The target is the ribonuclease VapC from Halobacteria.

Target sequence: MFVDTNALFAYFYRGSSQHDEARVAIEAIGDGELPYNPLVTNQYVLDEVVTLLLSRADCRAAHEALETILNEPTFRVLDVSPGLVEHAIEQFRRYDDQAISLTDHVIAVQADERGIDHLFTYDGDFRTFGITVVPHSA

Starting binder sequence: GIFKKLRKQFGFTDADLPFAFDIALNLHRIEKGLPYSISIFSPEQQETFKEFLKEYQKEKKEAAQ

Co-folded model of the target and the binder:
């Protein structure tokens, strides 16, 4: 399963309204209660999460999140290649009437290329790409 | 874990993983005494959740004594 910035931020930031739910979900995956191991993300998401934690929380929280994402077997961080970025830019141009970030286009294209059909996010806009969003309430 | 129980009791496949994810979250909300909703579930999914919840709570109670 792919995981995006807002779900990971909810997991690491205690001030998030989704924090408790995100922790339950990710801990259940890490403990083998749910068979979504590993949670897949990429370098763009990693950058955004750490940057948000520096801004919204503190330096300690940001460093702890970085070490957790890089070292825990629950997570896998994929490279964002120039070719992937080119495909995402092409998609961004086609969705010219949508307020969807370039990073979200990168996630959608990368998930499709890797055969990853499910995304953990609190952003329902990802359904525009035909990816299955969890939780359903997103 | 939860998915193994859902496979055994209801014949869940990998196609049912999004539903299993939402079951796990609703069980957490119930255990914390928090509000939950199943209105987004199909009628069949609602019945499956209710049946699973009943057995899950029974097993938790028996495990605690």
């Amino acid at each position: 399963m792919f995981v995006d910035t807002n779900a990971l931020f909810a997991y690491f930031y205690r001030g998030s309204s989704q924090h408790d739910e995100a922790r339950v979900a990710i801990e259940a995956i890490g403990d083998g209660e749910l068979p979504y191991n590993p949670l897949v993300t990429n370098q763009y998401v990693l950058d955004e999460v750490v940057t948000l934690l520096l801004s919204r929380a503190d330096c300690r929280a940001a460093h702890e999140a970085l070490e957790t994402i890089l070292n825990e077997p629950t997570f896998r961080v994929l490279d964002v290649s120039p070719g992937l970025v080119e495909h995402a830019i092409e998609q961004f141009r086609r969705y010219d009437d949508q307020a969807i970030s370039l990073t979200d286009h990168v996630i959608a294209v990368q998930a499709d290329e890797r055969g990853i059909d499910h995304l953990f996010t609190y952003d329902g806009d990802f359904r525009t790409f035909g990816i299955t969003v969890v939780p359903h309430s997103a | 874990g939860i998915f193994k129980k859902l496979r055994k009791q209801f014949g869940f496949t990998d196609a049912d993983l999004p539903f299993a994810f939402d079951i796990a979250l609703n069980l957490h909300r119930i255990e914390k005494g928090l509000p939950y909703s199943i209105s987004i579930f199909s009628p069949e999914q609602q019945e499956t959740f209710k049946e699973f919840l009943k057995e899950y709570q029974k097993e938790k109670k028996e495990a605690a004594q």

All structures and outcomes here are model predictions, and none has been tested experimentally.

## Variant 1

Q: Binder alanine 24 to valine edits a second-helix residue resting against target Leu34. Does predicted affinity rise or fall?

A: It rises sharply, making this the parent. Valine keeps the Leu34 contact and probably fills the space beside that nonpolar side chain more snugly.

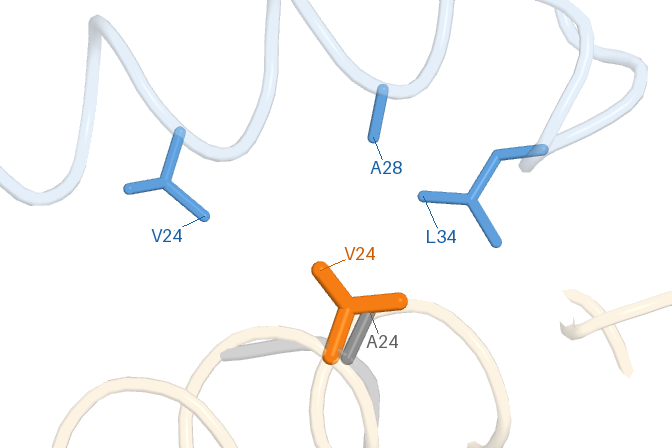
Alanine 24 to valine near target Val24, Ala28 and Leu34, with the old side chain gray, the new orange and the target blue. Throughout, dashed lines are the polar contacts of just the one model drawn; some don't hold up in repeat predictions, and the text doesn't count them.

## Variant 2

Q: Binder loop residue Ile40 lies against target His136. Would isoleucine 40 to phenylalanine give a better predicted binder?

A: No, an equivalent one, so the parent stays. The ring meets the same histidine, apparently gaining nothing from its size.

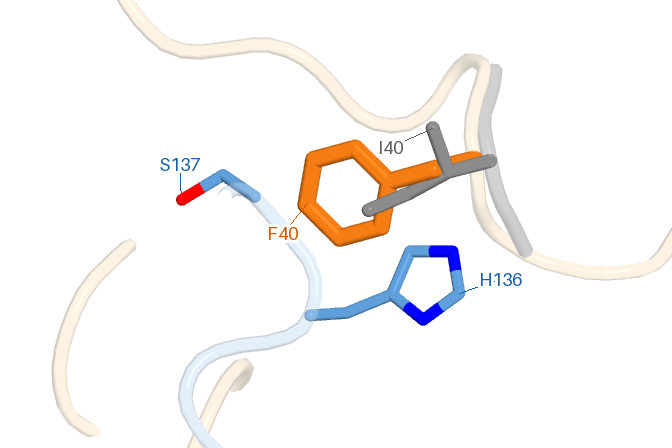
Isoleucine 40 to phenylalanine, with target His136 and Ser137.

## Variant 3

Q: This variant combines phenylalanine 3 to serine and phenylalanine 21 to asparagine. First-helix Phe3 touches target Pro35 and hydrogen-bonds to Glu33, backbone to backbone. Second-helix Phe21 contacts target Met1, Ala25, Tyr36, Phe120, Val134 and Pro135. Is predicted binding stronger?

A: No, far weaker, with no reliable docked position. Small polar groups probably cannot replace rings on these largely nonpolar surfaces, though either edit could be responsible.

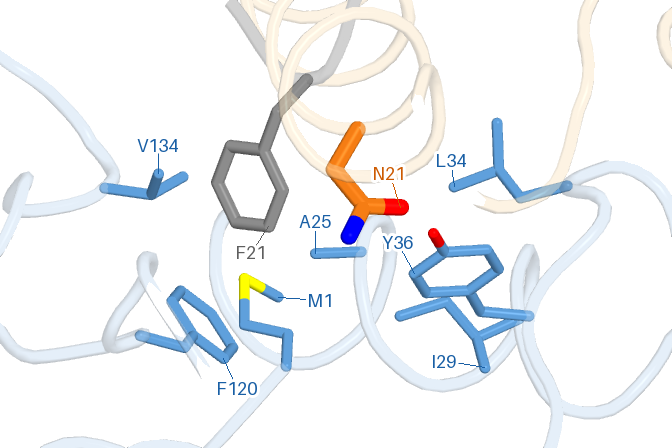
Phenylalanine 21 to asparagine, with target Tyr36, Phe120 and Val134.

## Variant 4

Q: Second-helix Leu17 rests on target Pro35 and Tyr36, near the patch under binder Phe21. Do leucine 17 to isoleucine and phenylalanine 21 to tyrosine gain or lose predicted affinity?

A: They lose heavily, and the binder's placement becomes uncertain. Isoleucine's different branching or a buried tyrosine hydroxyl might spoil the fit.

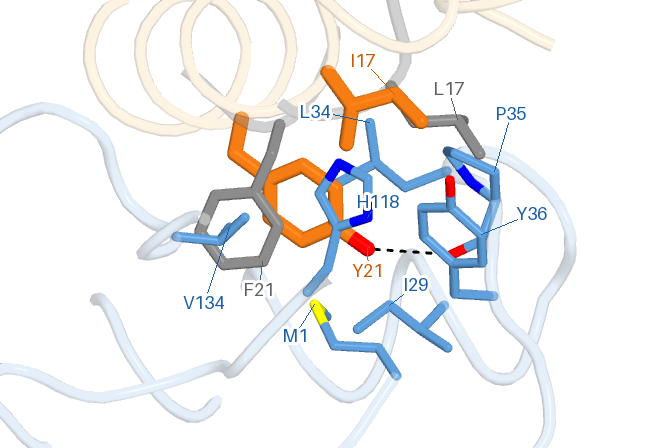
Leucine 17 to isoleucine and phenylalanine 21 to tyrosine, with target Pro35, Tyr36 and Val134.

## Variant 5

Q: Would isoleucine 40 to valine, shortening a side chain that touches target His136, give a better predicted binder?

A: No, a comparable one. Valine still reaches His136, suggesting that this position tolerates nonpolar residues of different sizes.

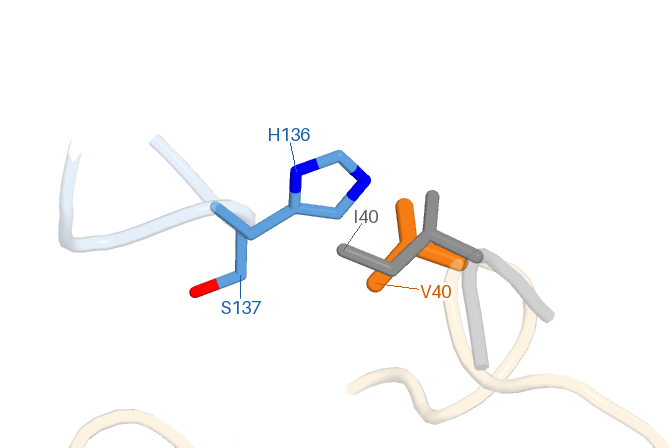
Isoleucine 40 to valine, with target His136 and Ser137.

## Variant 6

Q: Second-helix Phe19 only grazes target His136. Is the phenylalanine 19 to threonine variant expected to bind more strongly?

A: No, about as well. Threonine's contact is equally marginal, so the ring probably contributes little.

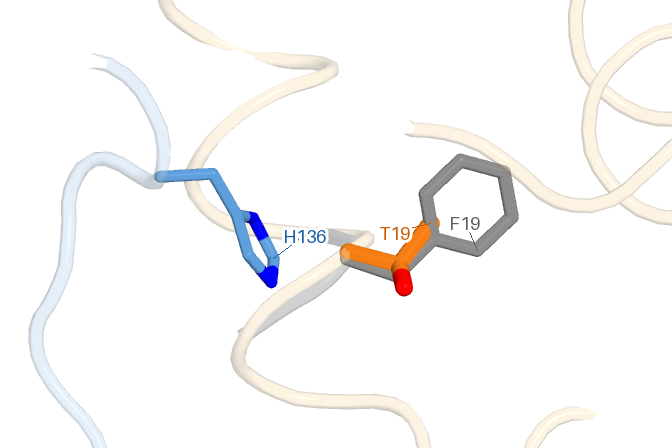
Phenylalanine 19 to threonine, with target His136.

## Variant 7

Q: Leucine 17 to histidine and phenylalanine 21 to isoleucine alter the residues covering target Pro35, Tyr36, Phe120 and their neighbors. Which way does predicted affinity move?

A: Steeply down, without a dependable model of the complex. Histidine adds polarity and isoleucine has less reach than a ring, and either may disrupt packing.

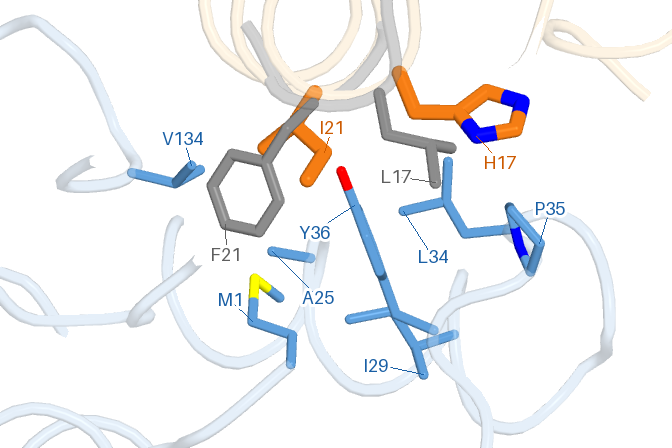
Leucine 17 to histidine and phenylalanine 21 to isoleucine, with target Pro35, Tyr36 and Val134.

## Variant 8

Q: In the binder's second helix, Asp14 skims target His118, and Leu17 meets Pro35 and Tyr36. Would aspartate 14 to glutamate with leucine 17 to phenylalanine improve the predicted binder?

A: Yes, and both edits enter the parent. Phe17 keeps leucine's partners and adds target Met1, Leu34, His118 and Val134, while Glu14 brushes Tyr36 and His118. Binder Ile2 gains a backbone-to-backbone hydrogen bond with target Glu33, although Phe21 gives up Met1 and Tyr36, and Pro18 gives up His118. The ring's broader coverage may explain the gain, but this pair cannot establish that.

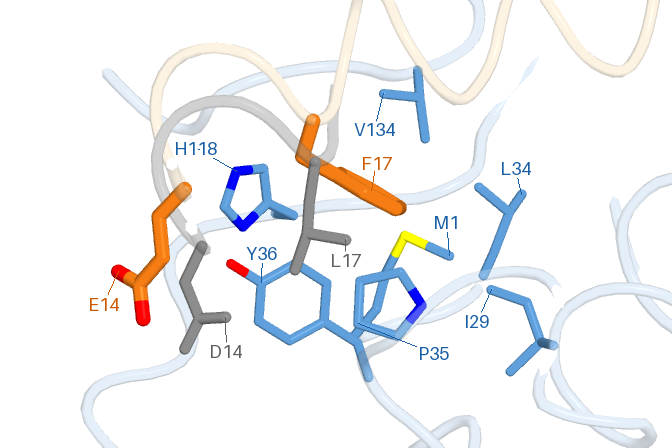
Aspartate 14 to glutamate and leucine 17 to phenylalanine, with target Met1, Tyr36 and His118.

## Variant 9

Q: Second-helix Asp22 hydrogen-bonds to target His136's backbone, and binder Ile40 touches the same histidine. Is predicted binding stronger with aspartate 22 to glutamate and isoleucine 40 to phenylalanine?

A: Yes, and this becomes the parent. Glu22 keeps the hydrogen bond while lying against target Pro135 and His136. Phe40 stays on His136, and binder Pro18 regains His118. Since Phe40 alone was neutral in the earlier parent, glutamate's extra reach is the likelier cause.

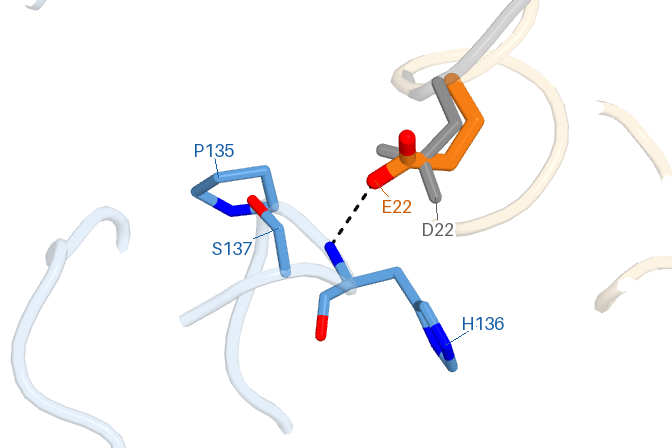
Aspartate 22 to glutamate, with target Pro135, His136 and Ser137.

## Variant 10

Q: Binder Phe17 and Phe21 together cover the target patch around Tyr36, Phe120 and Val134. Do phenylalanine 17 to alanine and phenylalanine 21 to aspartate raise or lower predicted affinity?

A: They lower it greatly, leaving no trustworthy binding arrangement. Alanine probably leaves a gap, while aspartate brings charge to a greasy surface.

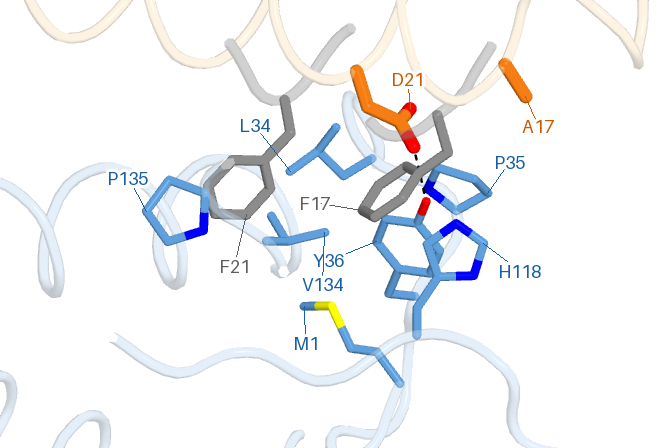
Phenylalanine 17 to alanine and phenylalanine 21 to aspartate, with target Tyr36, Val134 and Pro135.

## Variant 11

Q: Binder Phe17 spans that patch, and second-helix Leu25 touches target Glu21. Would phenylalanine 17 to methionine with leucine 25 to methionine make a better predicted binder?

A: No, a much worse one. Met17 retains only target Pro35 and Tyr36, although Met25 adds Val24 and Ala25, and binder Phe21 regains Met1. Lost ring coverage plausibly contributes, but Met25 may share the blame.

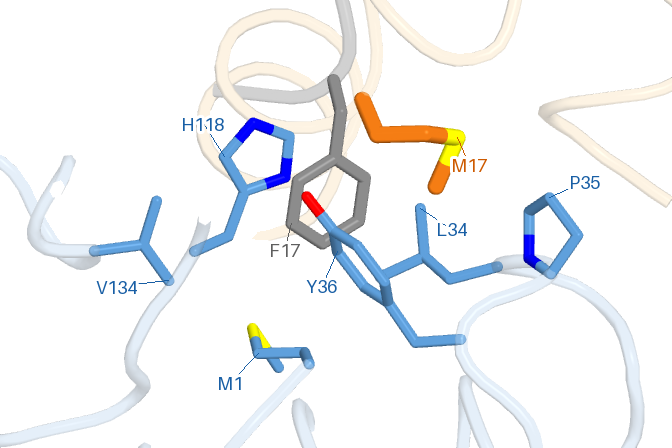
Phenylalanine 17 to methionine, with target Met1, Pro35 and Tyr36.

## Variant 12

Q: Binder Glu22 and Phe40 both contact target His136, with Glu22 also touching Pro135. Do glutamate 22 to alanine and phenylalanine 40 to asparagine strengthen predicted binding?

A: No, they weaken it greatly. Neither new residue holds a lasting contact, so the lost hydrogen bond and packing at His136 probably matter. Binder Glu14 and Pro18 also lose Tyr36 and His118, respectively, and binder Lys32 nears the similarly charged target Arg23.

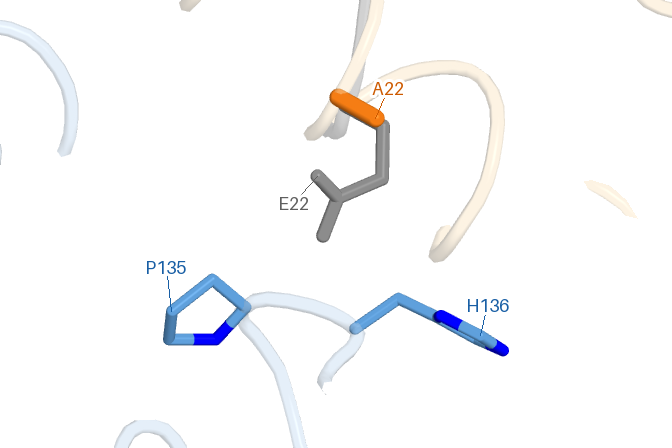
Glutamate 22 to alanine, with target Pro135 and His136.

## Variant 13

Q: First-helix Lys8 has no persistent target partner, while binder Glu14 leans on target Tyr36. Do lysine 8 to glutamate and glutamate 14 to aspartate gain or lose predicted affinity?

A: Neither, so the parent stays. Glu8 also sits free, and Asp14 just brushes Tyr36. Both positions appear peripheral.

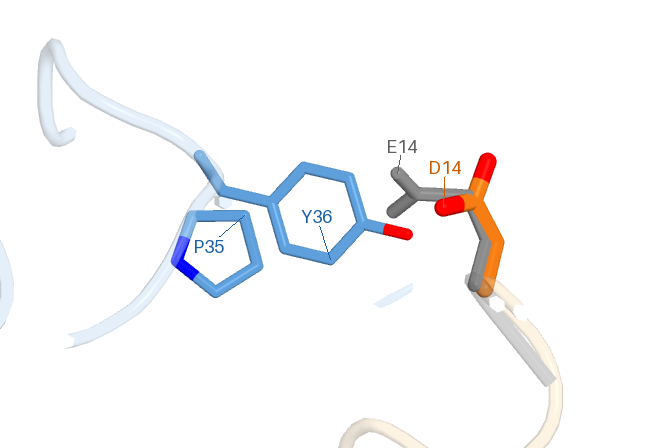
Glutamate 14 to aspartate, with target Pro35 and Tyr36.

## Variant 14

Q: First-helix Ile2 makes a backbone hydrogen bond to target Glu33, and binder Phe17 stretches from target Met1 to Val134. Would isoleucine 2 to valine with phenylalanine 17 to leucine improve the predicted binder?

A: No, it is worse. Val2 scarcely meets Glu33, Leu17 reaches only Pro35 and Tyr36, and binder Glu14 leaves Tyr36. Binder Phe21 picks up Met1 and Tyr36, and Pro18 adds Thr132, apparently without making up the loss.

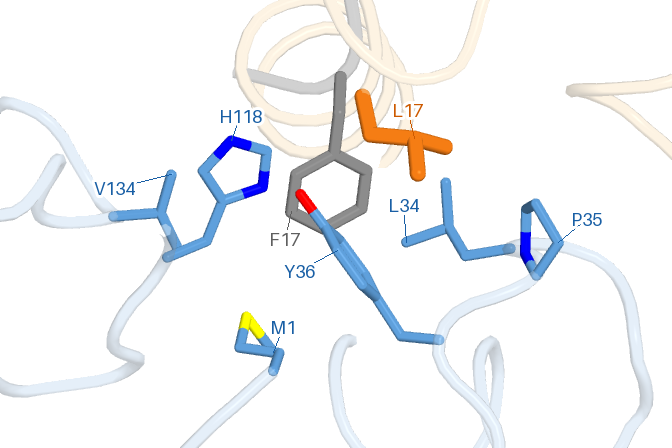
Phenylalanine 17 to leucine, with target Leu34, Pro35 and Tyr36.

## Variant 15

Q: Is predicted binding stronger with phenylalanine 17 to leucine alone, replacing the ring on target Met1, Leu34, Pro35, Tyr36, His118 and Val134?

A: No, weaker. Leucine again keeps only Pro35 and Tyr36, while binder Phe21 gains Met1 and Glu14 loses Tyr36. This isolates phenylalanine's advantage, which probably comes from its wider coverage.

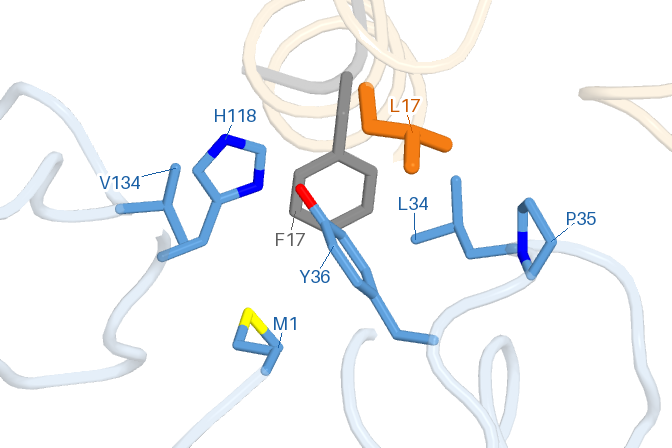
Phenylalanine 17 to leucine, with target Met1, His118 and Val134.

## Variant 16

Q: At the binder's tip, Gly1 grazes target Glu33, while Phe3 bonds to Glu33's backbone and touches Pro35. Do glycine 1 to serine and phenylalanine 3 to tryptophan gain or lose predicted affinity?

A: They gain, and both join the parent. Ser1 settles against Glu33, and Trp3 preserves phenylalanine's contacts. Fuller packing on this target loop may help, though neither edit is tried alone.

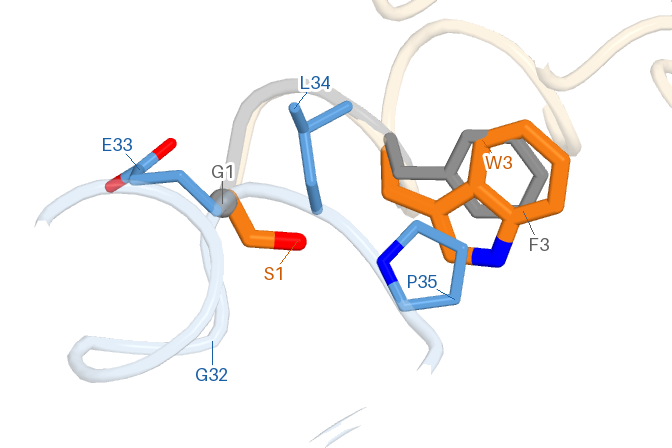
Glycine 1 to serine and phenylalanine 3 to tryptophan, with target Glu33 and Pro35.

## Variant 17

Q: Binder Phe21 now contacts target Ala25, Phe120, Val134 and Pro135. Would phenylalanine 21 to valine give a better predicted binder?

A: No, a worse one. Valine touches only Val134, and binder Pro18 loses His118. Nonpolar character alone seems insufficient without phenylalanine's size and shape.

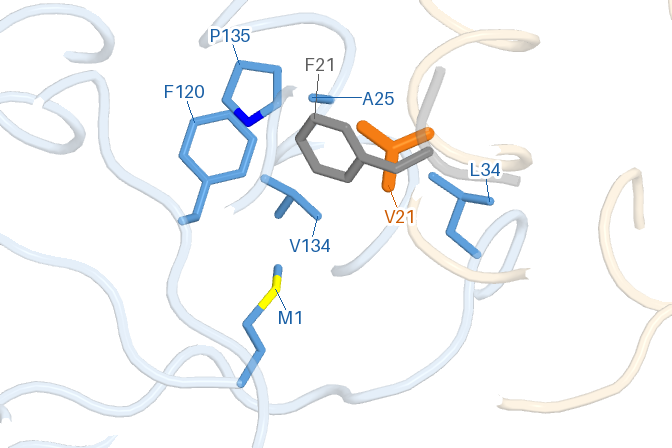
Phenylalanine 21 to valine, with target Ala25, Phe120, Val134 and Pro135.

## What the predictions favor

The best design is variant 16, which carries Ser1, Trp3, Glu14, Phe17, Glu22, Val24 and Phe40. It has a confidently modelled interface and is predicted to bind far better than the start.

Final binder sequence: SIWKKLRKQFGFTEADFPFAFEIVLNLHRIEKGLPYSISFFSPEQQETFKEFLKEYQKEKKEAAQ

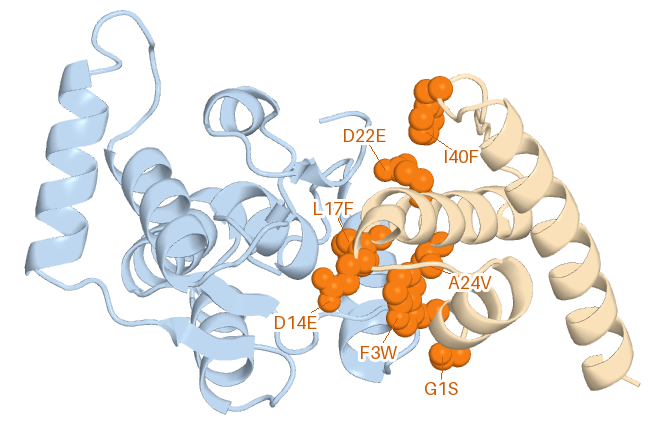
The final complex, with the target pale blue, the binder pale orange and the changed side chains as orange spheres.

The predictions favor phenylalanines at binder positions 17 and 21, covering the largely nonpolar target surface around Leu34, Tyr36, Phe120 and Val134. Valine at binder position 24 suits target Leu34 much better than alanine does.

Around this core, they favor binder Glu22 bonding to target His136's backbone, with a nonpolar residue at binder position 40 alongside. Ser1 with Trp3 suits the target's Glu33 and Pro35, and the binder retains its backbone hydrogen bonds to Glu33 and a salt bridge from Arg29 to target Glu21. Binder positions 8, 14 and 19 tolerate the edits tried.

Avoid smaller or more polar residues at binder positions 17 and 21, and avoid stripping away the contacts with target His136.